# Changing a minibinder against a KANL3/Tex30 hydrolase-like domain

The target is a KANL3/Tex30 alpha/beta hydrolase-like domain-containing protein.

Target sequence: MRGQIILSHGADTGPDATKVSLLAEHAETLGWRAIRPDYRREDALGLAAAVPGRLEKLCATIDACAEPPVLAGSSLGAFVSALASCRRKVAGLFLLATPTAIPGYAQPLDLATDVPSLFIHGWRDAICPLEALLGFAGNRRLPLLILDDDHRLGASLPTLAAQLQLFLDTRA

Starting binder sequence: MIEKVKVEEEEKGDYIVKKYFLYKDGKEPVYTLYVSKSKKDPNDNYIKLSDLDSGKPPFKLEFPGKITDEKIKKLIELIKKLK

This is the structural model for those sequences.
């Protein structure tokens, strides 16, 4: 067992969503234990209202890991994973289609310094426009990969898997 | 801020290569955007952004398929907004 990875699904979906389930299965083939928390109860409260409960659940999941896990997330899951890194020691952040703010939630995107990270974003993302993420990640020279895809990154699944393998192989 | 963009274009066999040199206030570019497009295969394309000051580009690109002039223009406008 090389380590643990927690994969947080986006809003309006669940732990069996295509991206998180494919990446969880891929991580398992690479010798990582994959954990997929179910945030559907928290999400039922609404987008901004889900964040505190999601964060509490993710932090509890991190606390149950014997060693600091890698956090992966999509959209709202990426946002909450980044915030969790400010409250718990983690081994890395693999963040897909990340919003820099959640409407109605006061805390903007933030993440721990000196934690290995990779942001992956779609050029045509109409939900989370690329310009906002460039202002956050690009100006900080945090690793950012831009793909020719939309918010779902559905045409890029093989690329996401390859990038996850590279990321896990180079864990800090 | 980026004040000037210089474009050099060269045909290399089956490829059209465009190099974009982006200047702040000096005589040397601070970014280069390298674009290579195959004339025969719309999926045989290459694009790379280099940050000549820091060595760490603000982003990397993986654009399978067409790289249009509109995409390049928008990328340059995004780069102009970086600090």
């Amino acid at each position: 067992m090389r380590g643990q990875i927690i994969l947080s699904h986006g809003a309006d979906t669940g732990p069996d969503a295509t991206k998180v389930s494919l990446l969880a299965e891929h991580a398992e083939t690479l010798g990582w234990r994959a954990i997929r928390p179910d945030y559907r109860r928290e999400d039922a409260l609404g987008l901004a209202a889900a964040v505190p409960g999601r964060l509490e659940k993710l932090c509890a999941t991190i606390d149950a890991c014997a060693e600091p896990p890698v956090l992966a997330g999509s959209s709202l899951g990426a946002f909450v994973s980044a915030l969790a890194s400010c409250r718990r020691k983690v081994a890395g952040l693999f963040l897909l289609a990340t919003p820099t703010a959640i409407p109605g939630y006061a805390q903007p995107l933030d993440l721990a310094t000196d934690v290995p990270s990779l942001f992956i974003h779609g050029w045509r993302d109409a939900i989370c426009p690329l310009e906002a993420l460039l202002g956050f990640a690009g100006n900080r020279r945090l690793p950012l990969l831009i793909l020719d895809d939309d918010h779902r990154l559905g045409a890029s699944l093989p690329t996401l898997a390859a990038q996850l393998q590279l990321f896990l192989d180079t864990r800090a | 801020m980026i004040e000037k963009v210089k474009v050099e274009e060269e045909e290399k066999g089956d490829y059209i290569v465009k190099k974009y040199f982006l200047y702040k206030d000096g005589k040397e570019p601070v970014y280069t955007l390298y674009v290579s497009k195959s004339k025969k295969d719309p999926n045989d394309n290459y694009i790379k952004l280099s940050d000549l000051d820091s060595g760490k580009p603000p982003f990397k690109l993986e654009f399978p398929g067409k790289i249009t002039d509109e995409k390049i223009k928008k990328l340059i406008e995004l780069i102009k907004k970086l600090k």

All structures and outcomes described here are model predictions, not experimental results.

Mutant 1. P64K in the binder is expected to raise affinity for the target. Pro64, in the binder's fifth strand, has no steady contact. Lys64 lies against target Leu145 and forms backbone hydrogen bonds with target Ile146 and Asp148. Proline lacks an amide hydrogen, so replacing it probably lets the binder strand pair further along the target strand. Nearby, binder Phe59 trades target Leu134 for Ala137. This mutant becomes the working design.

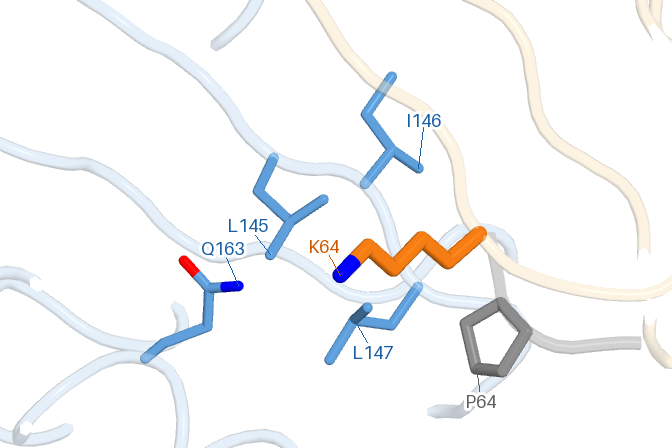
P64K near target Leu145, Ile146 and Leu147, with the old binder laid onto the new pose, the old side chain gray, the new one orange and target residues blue. Throughout, dashed lines are the polar contacts of just the one model drawn; the description keeps to bonds found in a majority of the models.

Mutant 2. For K56R/K83N, predicted affinity goes up. Arg56, in a binder loop, keeps a positive charge close to target Arg141, as lysine did. At the binder's C-terminus, Asn83 retains the backbone hydrogen bond to target Asn139 but loses lysine's additional contact with it. These contacts do not explain the gain. Both changes enter the working design.

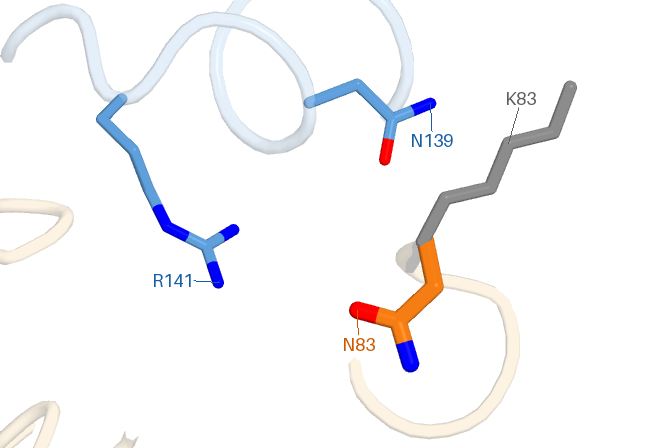
K83N with target Asn139 and Arg141.

Mutant 3. With K60Q/L61V applied, binding is predicted to be greatly reduced. Both changes lie in the binder's fifth strand. Gln60 keeps the backbone hydrogen bond to target Leu144 but loses contact with Pro143. The shorter Val61 still meets target Leu144 and Ile146 but no longer reaches Leu134, and binder Phe59 loses target Leu144. Poorer coverage of this hydrophobic surface is a plausible cause. The working design stands.

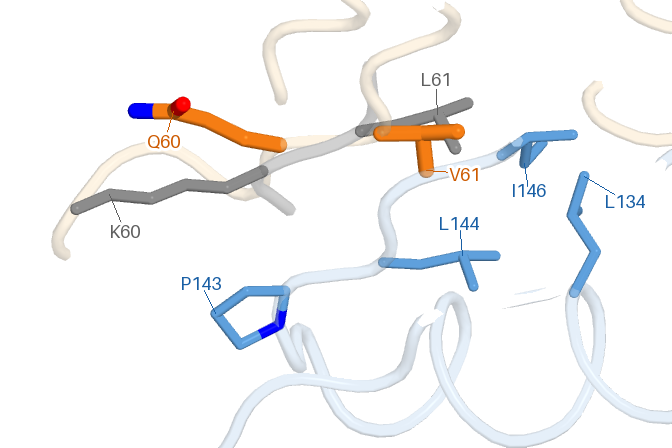
L61V and K60Q with target Leu134, Pro143, Leu144 and Ile146.

Mutant 4. The model suggests that D51W/R56K/L61F/K81R severely hinders recognition of the target. In the binder's fourth strand, Trp51 replaces a salt bridge to target Arg141 with simple contact, and Lys56 only grazes that arginine. Phe61 loses target Leu134. In the binder's helix, Arg81 fails to keep lysine's salt bridge to target Glu131. The lost charge pairs may well matter, but their effects cannot be separated from the rest. None of the changes is kept.

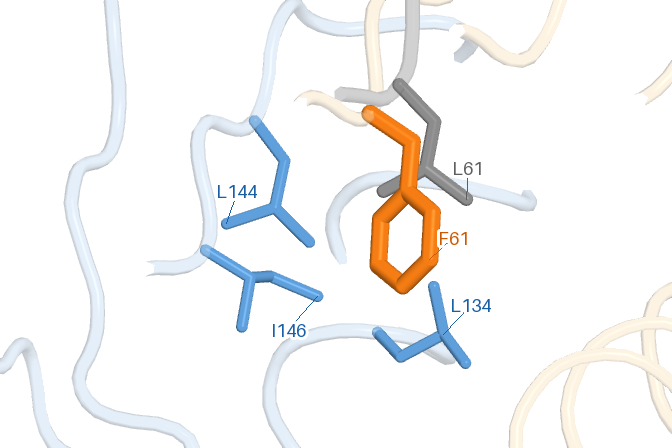
L61F with target Leu134, Leu144 and Ile146.

Mutant 5. After K37L/G55K/F63M/K71M, predicted affinity improves. Binder positions 37, in the third strand, and 55, in a loop, have no steady target contact before or after. Met63 touches target Trp123 and Ile146, as phenylalanine did. In the helix, Met71 stays against target Trp123 but gives up lysine's salt bridge to Asp148. Flexible, nonpolar methionines may fit well around the tryptophan ring, although no single change can be credited. All four join the working design.

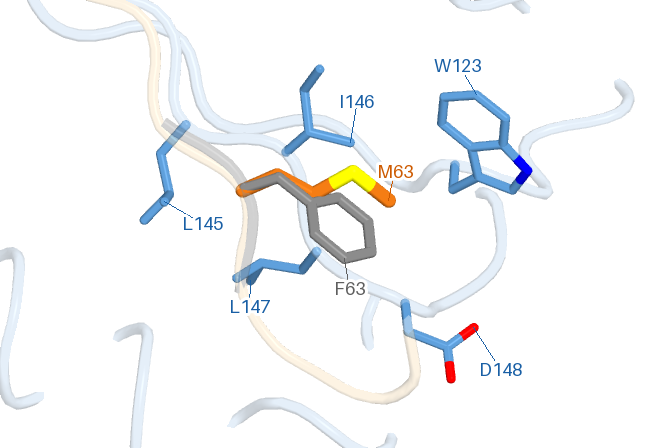
F63M with target Trp123, Ile146 and neighboring strand residues.

Mutant 6. The modelled interaction between the target and the L61V/L78M mutant suffers. Val61 touches target Leu144 and Ile146, as leucine does in the working design. Met78, in the helix, adds target Trp123 and Leu130 to leucine's partners, Glu131 and Leu134. However, binder Phe59, Lys60 and Leu82 lose target Leu144, Pro143 and Gly138, respectively. Wider reach at one position may come at the expense of fit elsewhere. The pair is dropped.

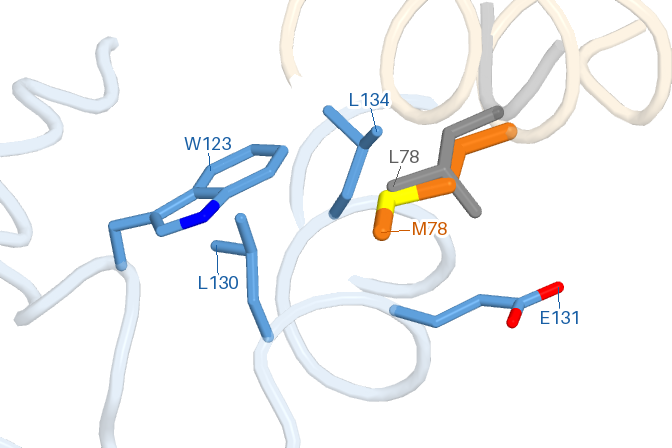
L78M with target Trp123, Leu130, Glu131 and Leu134.

Mutant 7. D25G/S50K in the binder is expected to leave affinity about the same. Position 25 is in a loop and position 50 in the fourth strand, and neither has a steady target contact with either residue. That probably explains why the shift in charge matters little. The working design is unchanged.

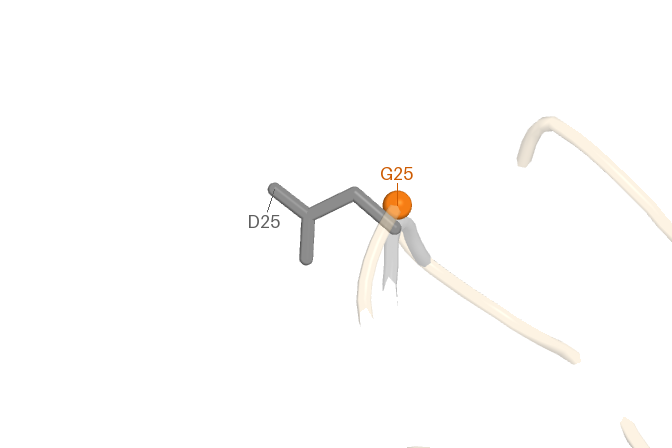
D25G, with no target residue close enough to be drawn.

Mutant 8. For F59L/L78E, predicted affinity falls sharply. The ring of binder Phe59, in the loop before the fifth strand, spans target Ala137, Gly138, Arg141, Leu142 and Leu144. Leu59 reaches only Gly138 and Arg141. Glu78 brings a negative charge next to target Glu131 and the nonpolar Leu134. The salt bridge from binder Lys81 disappears, as do contacts from binder Leu75 and Leu82. Lost coverage and charge repulsion could both contribute, and neither change is kept.

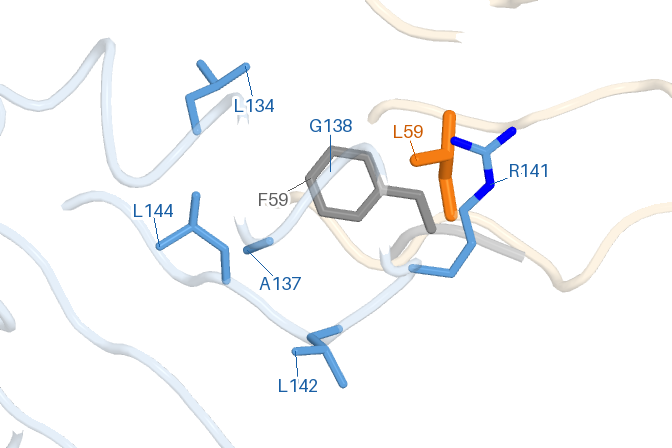
F59L with target Ala137, Gly138, Arg141, Leu142 and Leu144.

Mutant 9. With R56Y/F59I/K81R/N83Y applied, binding is predicted to be much weaker. Tyr56 keeps contact with target Arg141 without the like charge, and Tyr83 gains target Leu134 and Gly138. Yet Ile59 retains only Arg141 of phenylalanine's partners, and Arg81 again loses the salt bridge to target Glu131. The apparent gains at the edges seem not to offset these losses. The working design stays.

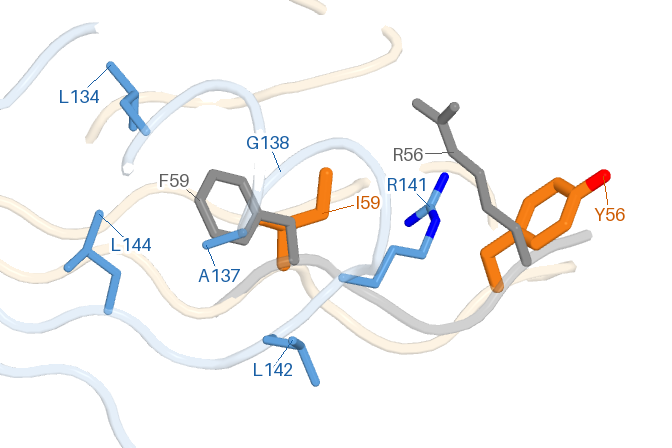
F59I and R56Y with target Ala137, Gly138, Arg141 and Leu144.

Mutant 10. The model suggests that S54P has little effect on recognition of the target. Neither serine nor proline makes a steady target contact from this binder loop. Proline restricts the backbone, but the loop apparently accommodates it. The change is not adopted.

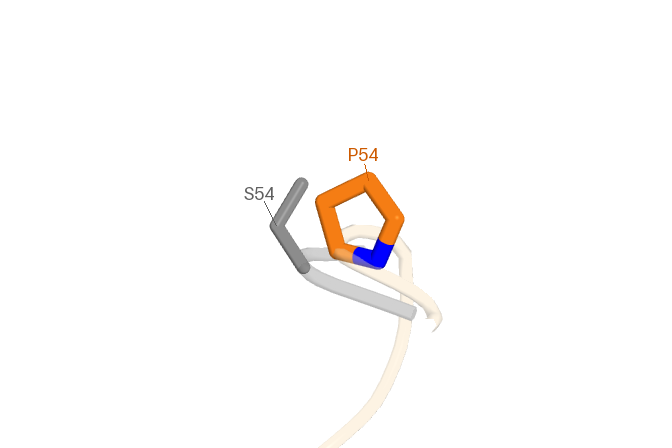
S54P, with no target residue near enough to be shown.

Mutant 11. After P57R/L61Y/K66H/L82H, predicted affinity worsens greatly. In the working design, binder Pro57 and Lys66 only brush target Arg141 and Asp148. Binder Leu61 rests on target Leu144 and Ile146, and Leu82 on target Leu134 and Gly138. The mutant cannot be placed on the target with confidence, so its contacts are unknown. Putting more polar rings at two hydrophobic contacts is one possible cause. All four changes are discarded.

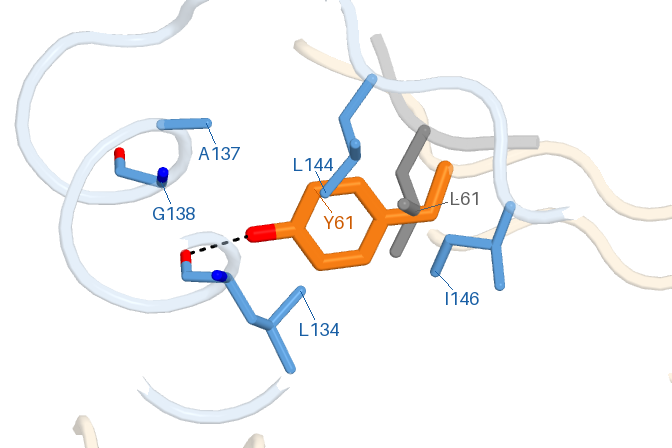
L61Y with target Leu134, Leu144 and Ile146.

Mutant 12. The modelled interaction between the target and the K66R mutant is essentially unaffected. Lys66, in the loop after the binder's fifth strand, hardly reaches target Asp148. Arg66 lies against it but forms no salt bridge. This peripheral contact seems to add little, and the working design keeps lysine.

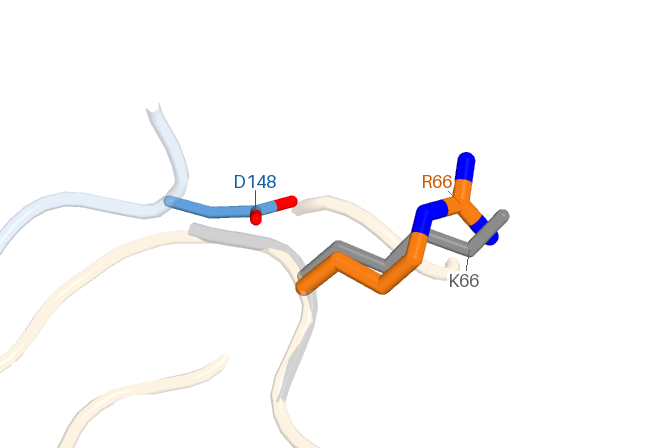
K66R with target Asp148.

Mutant 13. K64R in the binder is expected to leave affinity largely intact. Like lysine, Arg64 contacts target Leu145 and makes backbone hydrogen bonds with Ile146 and Asp148. This fits the idea that position 64 contributes mainly through its backbone, though only these two similar replacements for proline are compared. Lys64 remains.

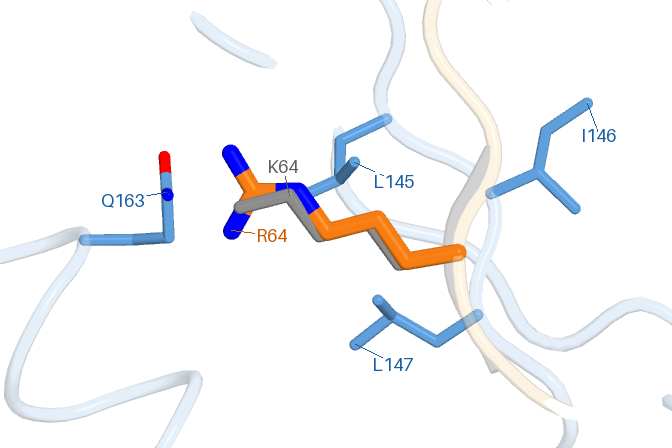
K64R with target Leu145, Ile146 and Leu147.

Mutant 14. For F59I/L61A/E62D/K66E, predicted affinity drops steeply. Ile59 gains target Leu134 but loses Ala137, Arg141 and Leu142. The small Ala61 touches only target Ile146, Asp62 loses the backbone hydrogen bond to target Leu144, and Glu66 has no steady contact. Binder Lys60 gains a backbone bond to target Ile146 while Lys64 loses one. Smaller side chains and rearranged strand pairing probably loosen the fit. The changes are rejected.

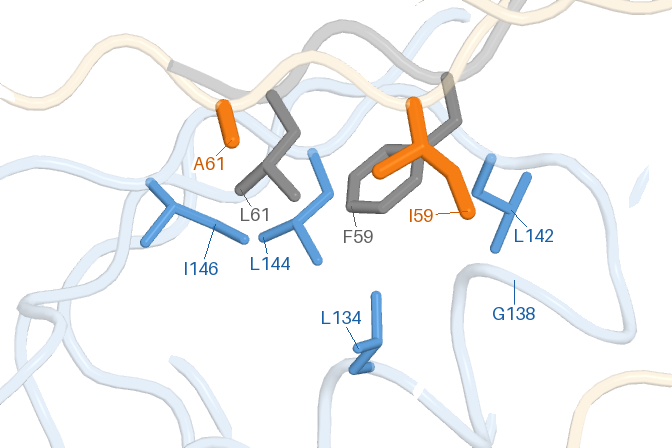
F59I and L61A with target Leu134, Gly138, Leu144 and Ile146, the old binder laid onto the new pose.

Mutant 15. With P58Q/K60F/E62H/K81R applied, binding is predicted to be strongly reduced. Gln58 loses proline's faint contact with target Arg141. Phe60 gives up target Pro143 and the backbone bond to Leu144. His62 gains contact with target Leu145 but also loses its bond to Leu144, and binder Lys64 loses its bond to target Asp148. Arg81 forfeits the salt bridge to target Glu131, although binder Lys74 takes it up. The strand pairing appears to fray at both ends. The working design is retained.

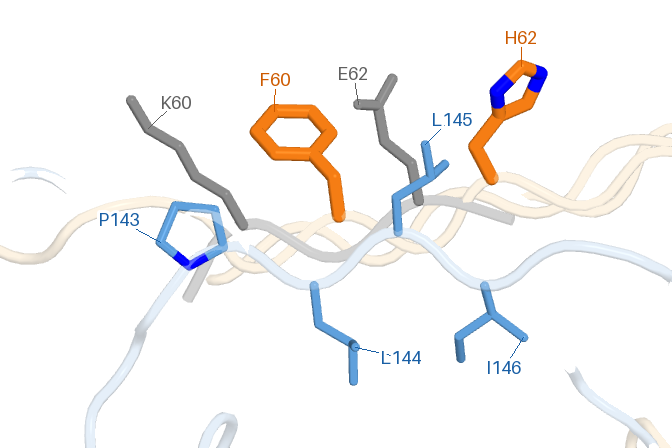
E62H and K60F with target Pro143, Leu144, Leu145 and Ile146.

Mutant 16. The model suggests that P57V/L61F greatly hinders recognition of the target. Val57 meets target Pro143, whereas proline only skimmed Arg141. Phe61 keeps target Ile146 but exchanges Leu144 for Trp123. Binder Phe59 shifts from target Arg141 and Leu142 toward Leu134, and binder Lys60 loses target Pro143. The larger ring or the altered loop may displace these neighbors. Neither change is carried forward.

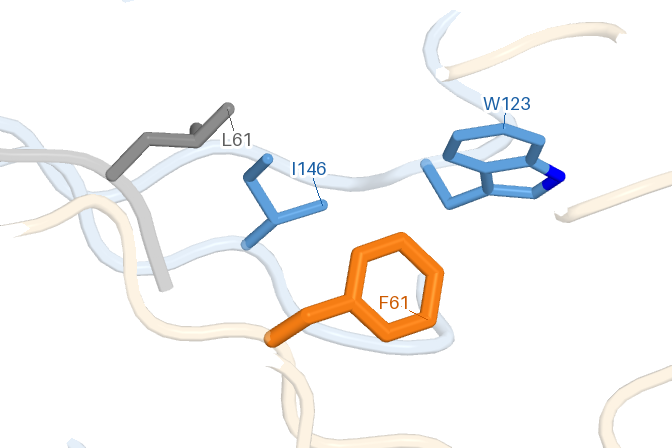
L61F with target Trp123 and Ile146, the old binder laid onto the new pose.

Mutant 17. After E62Y/L78R, predicted affinity is far worse. Tyr62 preserves the backbone bonds to target Leu144 and Ile146, and Arg78 touches target Glu131 and Leu134, as leucine did. Binder Leu82 loses target Leu134 while Phe59 gains it. These modest shifts do not explain so large a loss. Arg78 forms no salt bridge with target Glu131, so its charge may be poorly compensated at a partly nonpolar site. The working design stands.

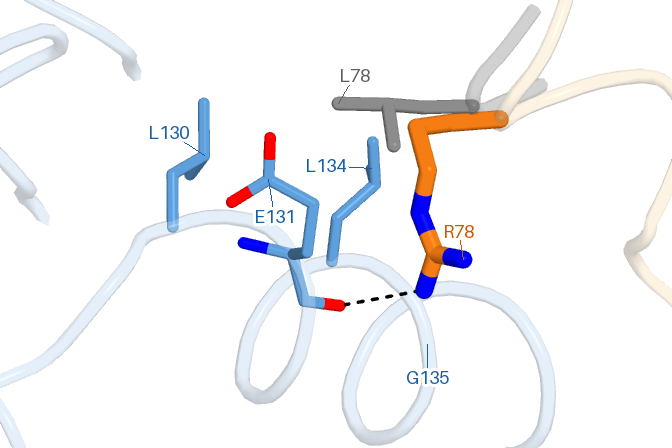
L78R with target Leu130, Glu131, Leu134 and Gly135.

Mutant 18. The modelled interaction between the target and the L75P mutant suffers severely. Binder Leu75 sits within the helix, against target Trp123. With proline there, no reliable bound arrangement emerges. Proline removes leucine's nonpolar reach and cannot donate a helical hydrogen bond, so it probably distorts the helix as well. The change is discarded.

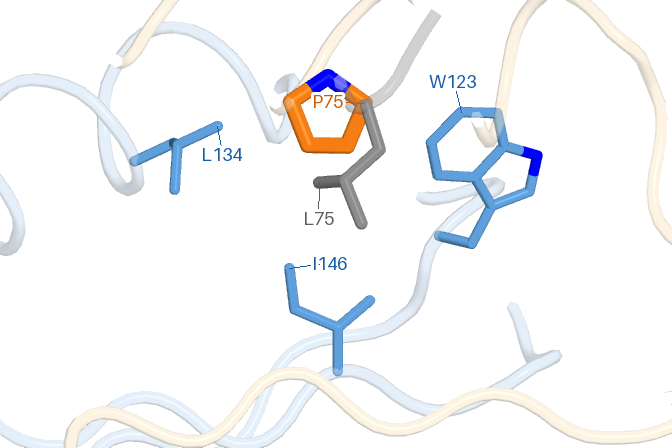
L75P with target Trp123, Leu134 and Ile146.

The best design overall is mutant 5, which carries K37L/G55K/K56R/F63M/P64K/K71M/K83N. Its interface is modelled with confidence, and it is predicted to bind far better than the starting design.

Final binder sequence: MIEKVKVEEEEKGDYIVKKYFLYKDGKEPVYTLYVSLSKKDPNDNYIKLSDLDSKRPPFKLEMKGKITDEMIKKLIELIKKLN

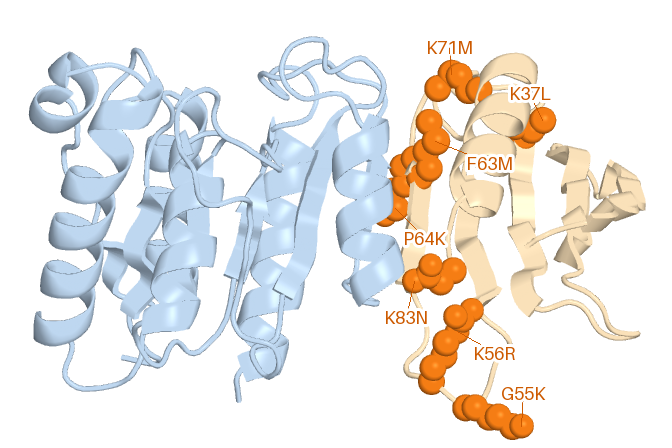
The whole final complex, with the target pale blue, the binder pale orange and side chains that differ from the start shown as orange spheres.

For this target, the predictions favor a binder strand that pairs with the backbone from target Leu144 to Asp148. Binder Lys60, Glu62 and position 64 supply the hydrogen bonds, and either lysine or arginine serves at 64.

Beside that strand, the favored side chains are mostly nonpolar. Binder Phe59 spreads an aromatic ring over the target surface from Ala137 to Leu144, and Leu61 covers target Leu144 and Ile146. Binder Met63, Met71 and Leu75 gather around target Trp123 along with Lys74, while Leu78 and Leu82 cover target Leu134. At the margins, the best design pairs binder Asp51 with target Arg141, which also hydrogen-bonds to binder Tyr31, and binder Lys81 with target Glu131.

The predictions argue against proline at binder position 64 or 75. They also disfavor smaller aliphatic residues at 59, smaller or aromatic residues at 61, charges at 78 and arginine at 81, although these appear only alongside other changes. Binder positions 25, 50 and 54, which make no steady target contact, tolerate the changes tried but offer no predicted gain.